Side-chain chemistry of a nanobody against an Aquitalea peptidase

How does a binder grip a surface where oily side chains, charges of both signs and exposed backbone lie side by side? That was the problem posed by a patch of strands and loops on the Peptidase S24/S26A/S26B/S26C domain-containing protein from Aquitalea.

The target sequence, possibly a single domain, was: MTPVRLSSNSAIRIPLTADPVRAGFPSPAADYMQEQIDLNSLLTDDPNTTFLMRAGNDAIRDIVKDDFIVIDKARTPSHGSLIVAEWDGSFVLRRLHNRMGVTLLLADNPGYPTIEVPEDGLLVWGVVAGVVRKL

The starting nanobody was: EVQLLESGGGEVQPGGSLRLSCAASGFTISSYRMHWYRQAPGKQREWVSTISRSGTLEYAESVKGRFTISRDNAKNTLYLQMSSLRAEDTAVYYCARSTKDVDDIAVWGQGTLVTVKP

Folding the sequences together gives this model.
């Protein structure tokens, strides 16, 4: 998958409701629209360091193939971060495990390999900051 | 043309050993990451072990210390040496080859059944 830099040329603003959607019969007070947002500002603090990539598989829980992955190249990865790494000539989407001197690239789905990273071998391309799925 | 053919499955007692083979044709196995997967009845297919192009070995936690992946480049054959077998190792075992992308499997074998019985 080829990363694409997030463009800041959109001016589309979308109303955000004040309350979460709830089950049951709502009150007529649904007129509580409080603000409008730019979707780019929801997804990133700095579009210059933000990229989109399509997920190629379902290695990570709650992400499926063809989801858009929002990647922040300015964020520092830490233990537990969801990252895109370069490994063996390709990009991989994995959860970083970095504890007790051991670095692993973990998949949530048991159908995908755990990658043990030697010292010096980890190439983090960026940290996943969000996921967008069009239904 | 590009094919993977597993063999060596069968019935074995708990604590026993078995060696699976995967004969590859139509490509050179040392040029690709090669994997073993398994699928137990009623469960999703799960990754077992990988050997990289350079020979780095990786194992699922459930098999570490009991299974050994290897290859013979002259015979173009992938192996899985299984020891200390347990009932939960009962599954159909598959040989697999990645594409250039590490998580994208391009070729699957037909599978070989391993049954661990008391």
């Amino acid at each position: 998958m080829t990363p694409v830099r997030l463009s800041s040329n959109s001016a589309i603003r979308i109303p955000l409701t004040a309350d979460p959607v709830r089950a049951g019969f709502p009150s007529p007070a649904a007129d509580y629209m409080q603000e409008q947002i730019d979707l780019n500002s929801l997804l990133t603090d700095d579009p210059n360091t933000t990229f989109l990539m399509r997920a190629g598989n379902d290695a990570i829980r709650d992400i499926v193939k063809d989801d858009f992955i929002v990647i922040d190249k300015a964020r520092t990865p830490s233990h537990g971060s969801l990252i895109v790494a370069e490994w063996d000539g390709s990009f991989v989407l994995r959860r970083l495990h970095n504890r007790m001197g051991v670095t692993l690239l973990l998949a949530d789905n048991p159908g995908y390999p755990t990658i043990e990273v030697p010292e010096d071998g980890l190439l983090v391309w960026g940290v996943v900051a969000g996921v967008v799925r069009k239904l | 043309e590009v094919q993977l053919l597993e063999s060596g499955g069968g019935e074995v007692q708990p604590g026993g050993s078995l060696r699976l083979s995967c004969a590859a044709s139509g490509f050179t196995i040392s040029s690709y990451r090669m994997h073993w997967y398994r699928q137990a009845p009623g469960k999703q297919r799960e990754w077992v072990s990988t050997i990289s192009r350079s020979g780095t070995l990786e194992y699922a936690e459930s098999v570490k210390g009991r299974f050994t992946i290897s290859r013979d480049n002259a015979k173009n054959t992938l192996y899985l040496q299984m020891s200390s077998l347990r009932a939960e190792d009962t599954a159909v075992y598959y040989c697999a080859r990645s594409t250039k992308d590490v998580d994208d499997i391009a070729v699957w074998g037909q599978g070989t059944l391993v049954t661990v019985k008391p």

All structures and all shifts in binding came from computation, with nothing measured at the bench. Residues were numbered sequentially along each chain, without an antibody scheme.

At the start, the binder's framework lay along target residues N109 to T114. From CDR1 and CDR2, R33 and R53 formed salt bridges with target D88, while CDR3 reached target W87, R94 and Y112. Each step changed the best design so far, called the parent.

1. The first change was D101N in CDR3, where the aspartate only grazed target S90. The variant outperformed the start in silico and became the parent. The asparagine rested against target S90 and hydrogen-bonded to the backbone of F91, while binder K100 and V102 gained contacts with target G89 and P113, respectively. An amide can donate a hydrogen bond where a carboxylate cannot, which probably suited this strand.

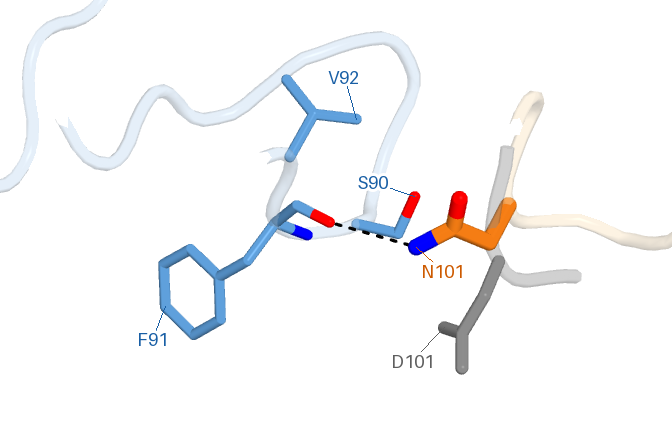
D101N is shown beside target S90, F91 and V92, with the old side chain gray, the new one orange and target residues blue. Throughout, dashed lines are the polar contacts of just the one model drawn; the discussion ignores those that don't recur across predictions.

2. D103L replaced a CDR3 aspartate that formed a salt bridge with target R94, hydrogen-bonded to N57 and lay against Y112. This was expected to hurt binding badly. The variant could not be placed reliably on the target, but leucine can make neither polar interaction, which was the likely cost.

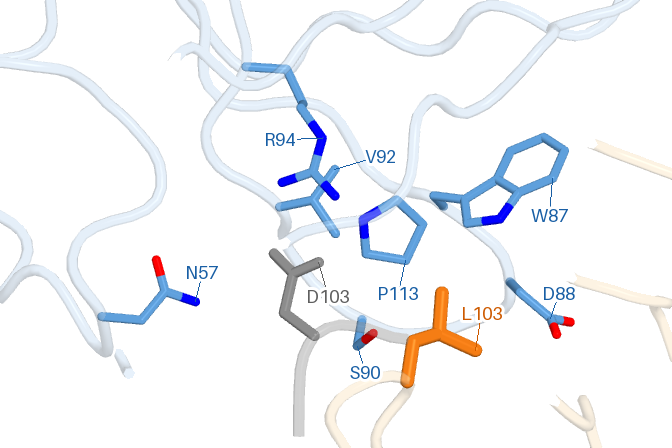
D103L is laid onto the parent's pose, near target N57, V92 and R94.

3. This step paired E58R in CDR2 with N101D. Binder E58 touched target E116 and hydrogen-bonded to its backbone, despite their like charges, while N101 held the backbone of target F91. The pair underperformed the parent by a wide margin in silico, and its binding geometry was uncertain. Undoing the first change plausibly contributed, and any attraction between arginine and target E116 did not appear to compensate.

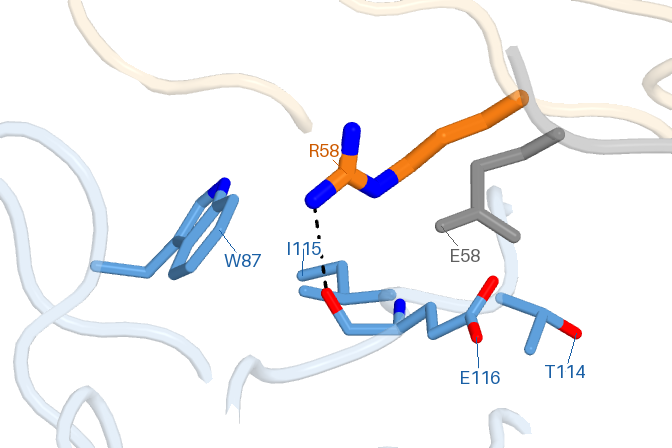
E58R is shown with target W87, T114, I115 and E116.

4. N101K put lysine in place of the asparagine that met target S90 and F91. A large loss was predicted, with no dependable model of the complex. Since aspartate had also fared worse than asparagine, this spot seemed to prefer a neutral hydrogen-bonding group, although lysine's length may have mattered too.

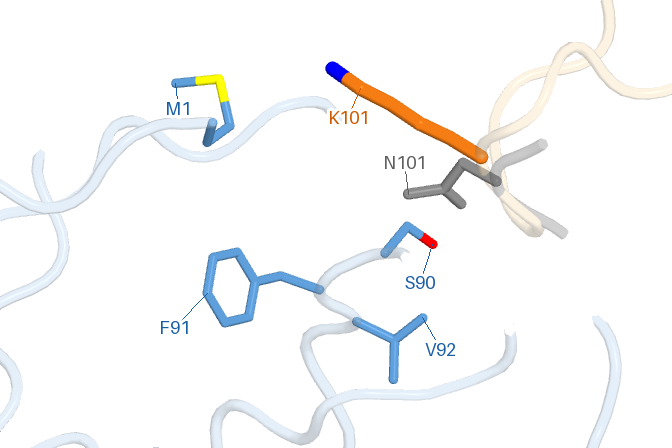
N101K appears beside target M1, S90, F91 and V92.

5. N101G and D103S came together in CDR3, at the residues that bonded to the target's F91 backbone and to its N57 and R94. In silico, the variant greatly underperformed. Its contacts could not be established. Glycine has no side chain to offer and serine no charge, so either loss could have been responsible.

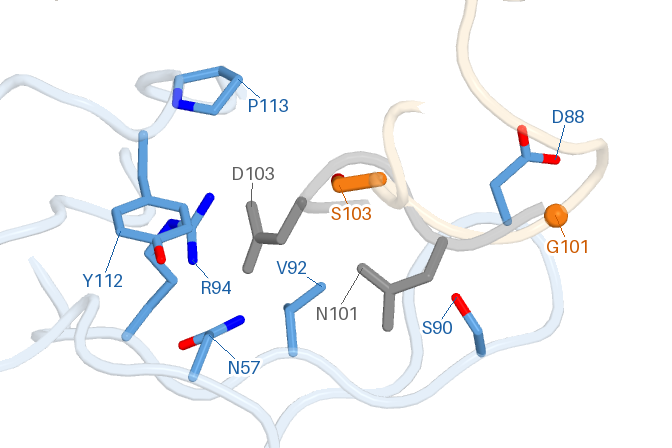
N101G and D103S are overlaid on the parent's pose, among target N57, S90, R94 and Y112.

6. Next came S31D in CDR1 with K100Y in CDR3. The serine had no lasting contact with the target, and the lysine leaned on target G89. Together the changes were expected to hurt. No trustworthy placement emerged, and this step alone could not separate the added acid from the added ring.

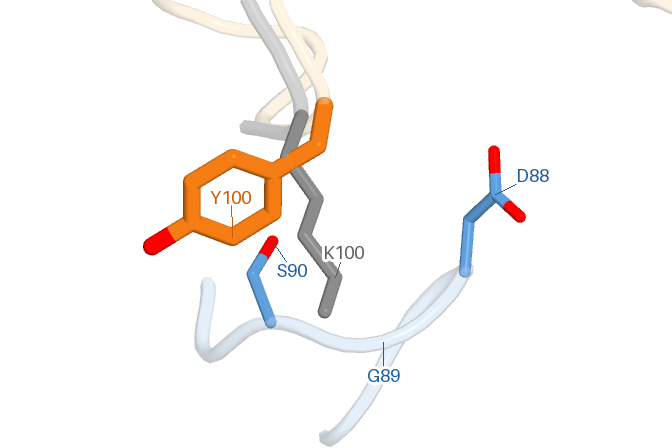
K100Y is shown near target D88, G89 and S90.

7. N101S and D103W shortened the side chain that reached target F91 and enlarged the one paired with target R94. The combination underperformed severely in silico, leaving the interface unresolved. Serine may have been too short for the backbone bond, while tryptophan brought bulk and no negative charge, but their separate effects were unknown.

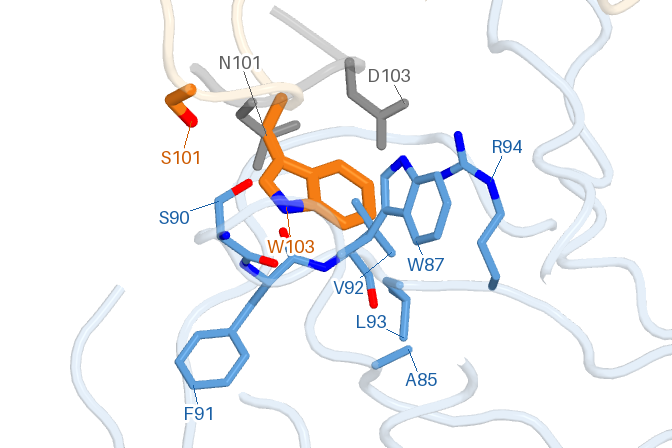
N101S and D103W are superimposed on the parent's pose, beside target W87, S90, F91, V92 and R94.

8. K100Y was then made alone, replacing the lysine next to target G89. It was expected to hurt greatly, and the binder's position again remained uncertain. A rigid, uncharged ring may have fitted poorly near the target's acidic D88. The milder loss in step 6 suggested that S31D had softened the damage, though no contact explained how.

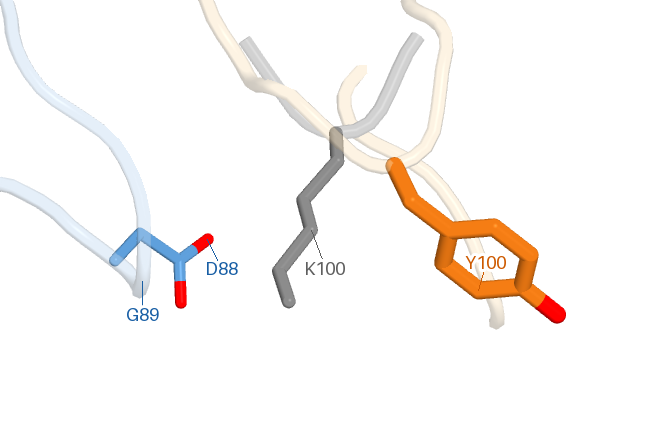
K100Y is laid onto the parent's pose, next to target D88 and G89.

9. R53L in CDR2 was combined with V102T in CDR3. The arginine had a salt bridge to target D88, and the valine sat against target P113. This variant heavily underperformed the parent in silico and gave no clear docking arrangement. One change removed a charge pair and the other put a hydroxyl into a nonpolar contact, so both were plausible culprits.

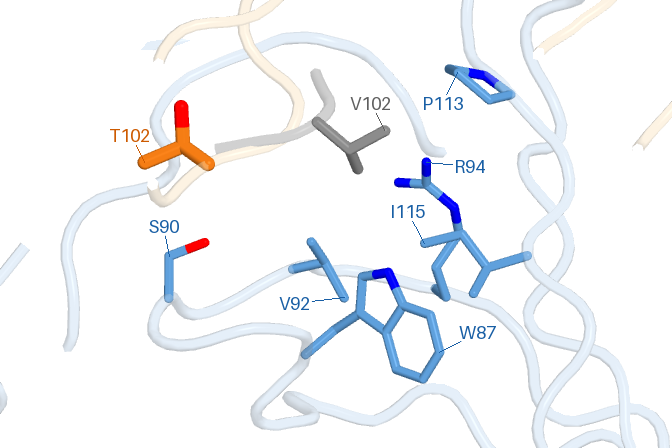
V102T is overlaid on the parent's pose, among target W87, V92, P113 and I115.

10. V102E changed only that valine beside target P113. The substitution was expected to hurt binding substantially. No new contacts could be assigned with confidence, but target W87, V92, P113 and I115 made a largely hydrophobic neighborhood, where a carboxylate would probably pay dearly for shedding water.

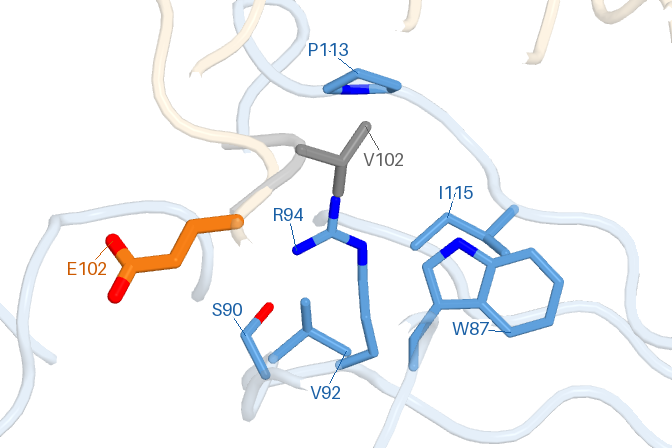
V102E is placed on the parent's pose, with target W87, V92, R94, P113 and I115.

11. With K100R, the lysine touching target G89 became arginine. The variant performed about level with the parent in silico and was not kept. Arginine only brushed target D88, G89 and S90. Set beside the tyrosine result, this suggested that a flexible, positive side chain mattered more here than close packing.

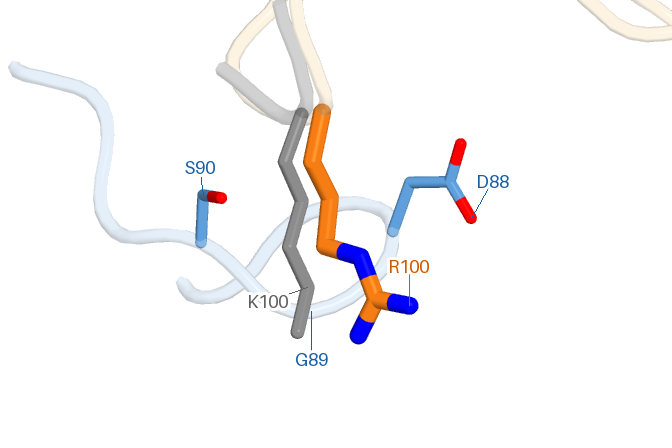
K100R is shown alongside target D88, G89 and S90.

12. E58H and D103S replaced two binder acids, one bonded to the backbone of target E116 and the other to target N57 and R94. The pair was expected to hurt sharply, and the complex could not be modelled with assurance. Every variant lacking D103 had fared very poorly, which pointed to its lost interactions without clearing the histidine.

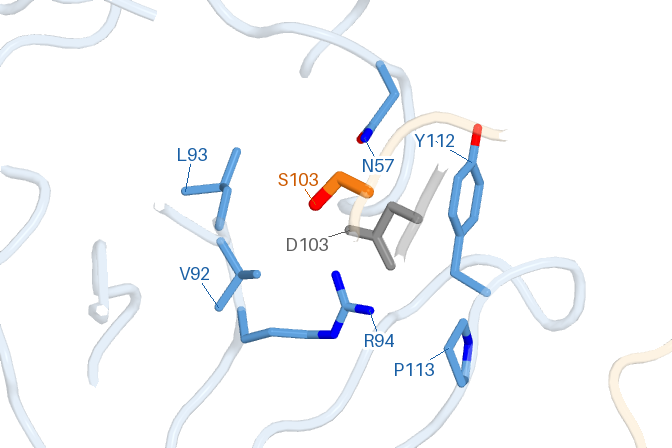
D103S appears with target N57, R94, Y112 and P113.

13. R33H altered the CDR1 arginine that lay against target D88 and formed a salt bridge with it. In silico, this variant far outperformed the parent, and it took over that role. Histidine still touched target D88, and it hydrogen-bonded to that residue's backbone and to S90. Binder Y37 regained its hold on target G111 and binder S52 met target W87, although K100 and N101 in CDR3 lost some packing. The shorter side chain probably let the binder seat better, with its R53 still available to pair with the target's acid.

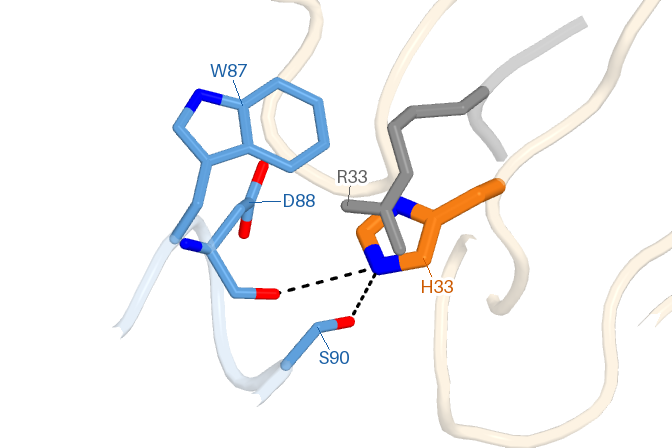
R33H is shown against target W87, D88 and S90.

14. V102L enlarged a valine that, in the new parent, contacted target W87 and S90 and bonded to S90 through its own backbone. The variant underperformed in silico. Leucine reached target W87, V92, P113 and I115, but binder H33 lost its bond to the backbone of target D88, and binder S52 and S54 lost hydrogen bonds to the same residue. The extra bulk apparently gained hydrophobic contact at the expense of the neighboring polar network.

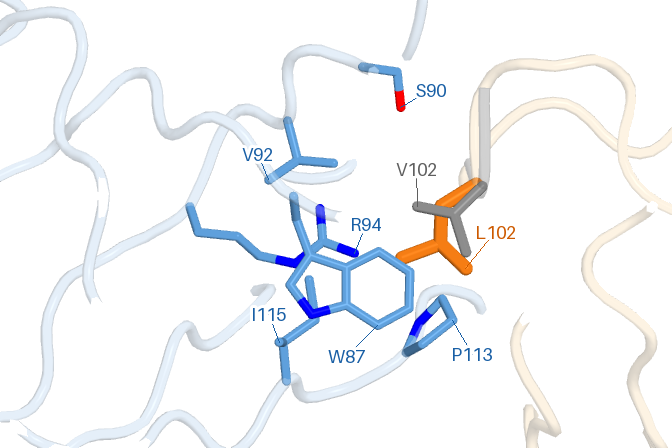
V102L is shown among target W87, S90, V92, P113 and I115.

15. E58M was made together with N101H. The glutamate had touched target I115 and E116, bonding to the latter's backbone, and the asparagine had bonded to the backbone of target F91. The changes were expected to help, and both were carried forward. Methionine settled against target W87 and I115, while histidine kept the F91 bond and touched S90. Binder D103 regained its bond to target N57, and the hydrogen bonds around target D88 rearranged, with some lost. Covering a hydrophobic patch while preserving the strand contact was a plausible benefit, but neither change could be credited alone.

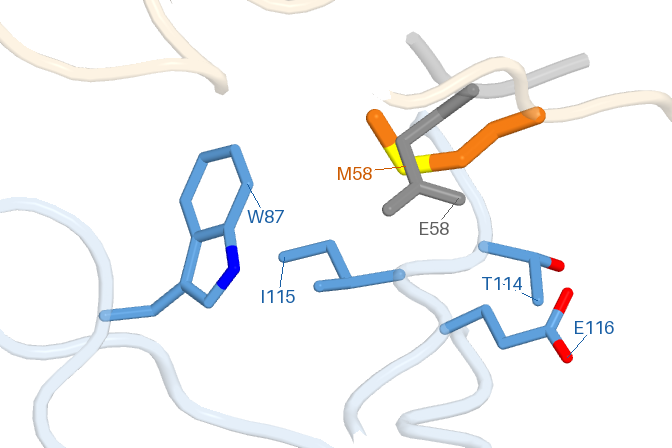
E58M appears beside target W87, T114, I115 and E116.

16. H33Y and M58L changed two binder residues that touched target W87, with the histidine also bonding to target D88 and the methionine also meeting I115. Predicted binding hardly moved, so the parent stayed. Tyrosine and leucine reproduced those contacts, though binder S52 and H101 lost some packing. Both positions seemed to accept similar chemistry, unless opposing effects had cancelled.

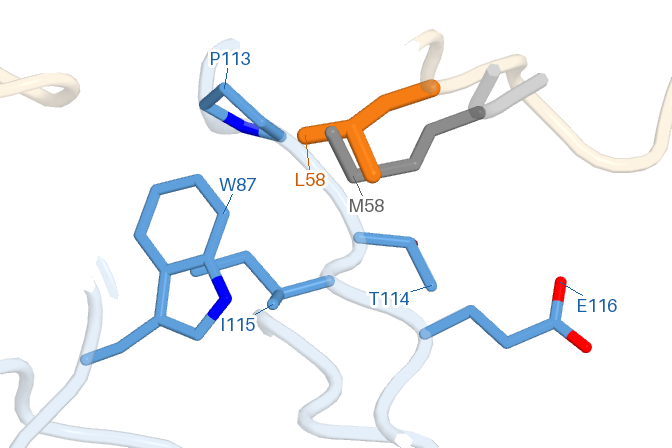
M58L is shown with target W87, P113, I115 and E116.

17. H35R lengthened a CDR1 residue that only skimmed target P113. The variant underperformed markedly in silico. Arginine made fuller contact with that proline, so the contacts did not explain the loss. One possibility was the cost of burying a long, charged side chain without a partner.

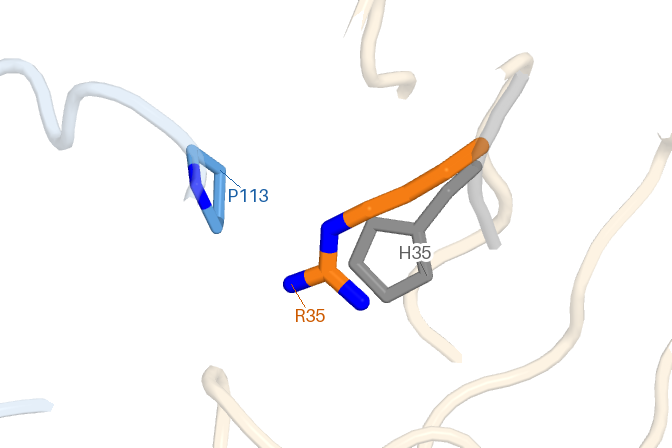
H35R is shown next to target P113.

The best design overall came from step 15. It carried R33H, E58M and D101H relative to the start, which it far outperformed in silico, and its interface was modelled with confidence.

Its sequence was: EVQLLESGGGEVQPGGSLRLSCAASGFTISSYHMHWYRQAPGKQREWVSTISRSGTLMYAESVKGRFTISRDNAKNTLYLQMSSLRAEDTAVYYCARSTKHVDDIAVWGQGTLVTVKP

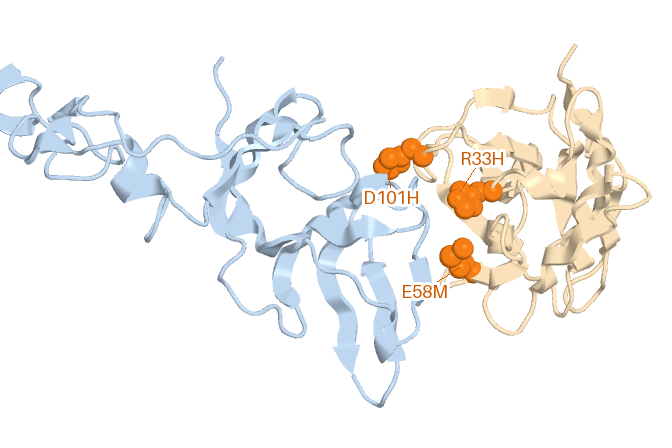
The whole final complex is shown with the target pale blue, the binder pale orange and the side chains that differ from the start as orange spheres.

So what did this target want? In CDR3, the predictions favored an uncharged hydrogen-bonding side chain at 101, asparagine or histidine, facing the backbone of target F91. They favored a compact valine at 102 against target W87, aspartate at 103 for target R94 and N57, and lysine or arginine at 100.

Elsewhere, they favored histidine over arginine at binder position 33, beside target W87 and D88, with binder R53 supplying the salt bridge. The best design had methionine at 58 over target W87 and I115, and tyrosine at 33 with leucine at 58 served about as well. Framework residues Y37, E46 and W47 held the target's P110 to T114 loop, though they were never varied.

The predictions argued against a charge at binder position 101, an acid or extra bulk at 102, tyrosine at 100, arginine at 35 and the loss of D103. Overall, they favored covering the hydrophobic patch around target W87 with side chains that left the surrounding polar contacts room to form.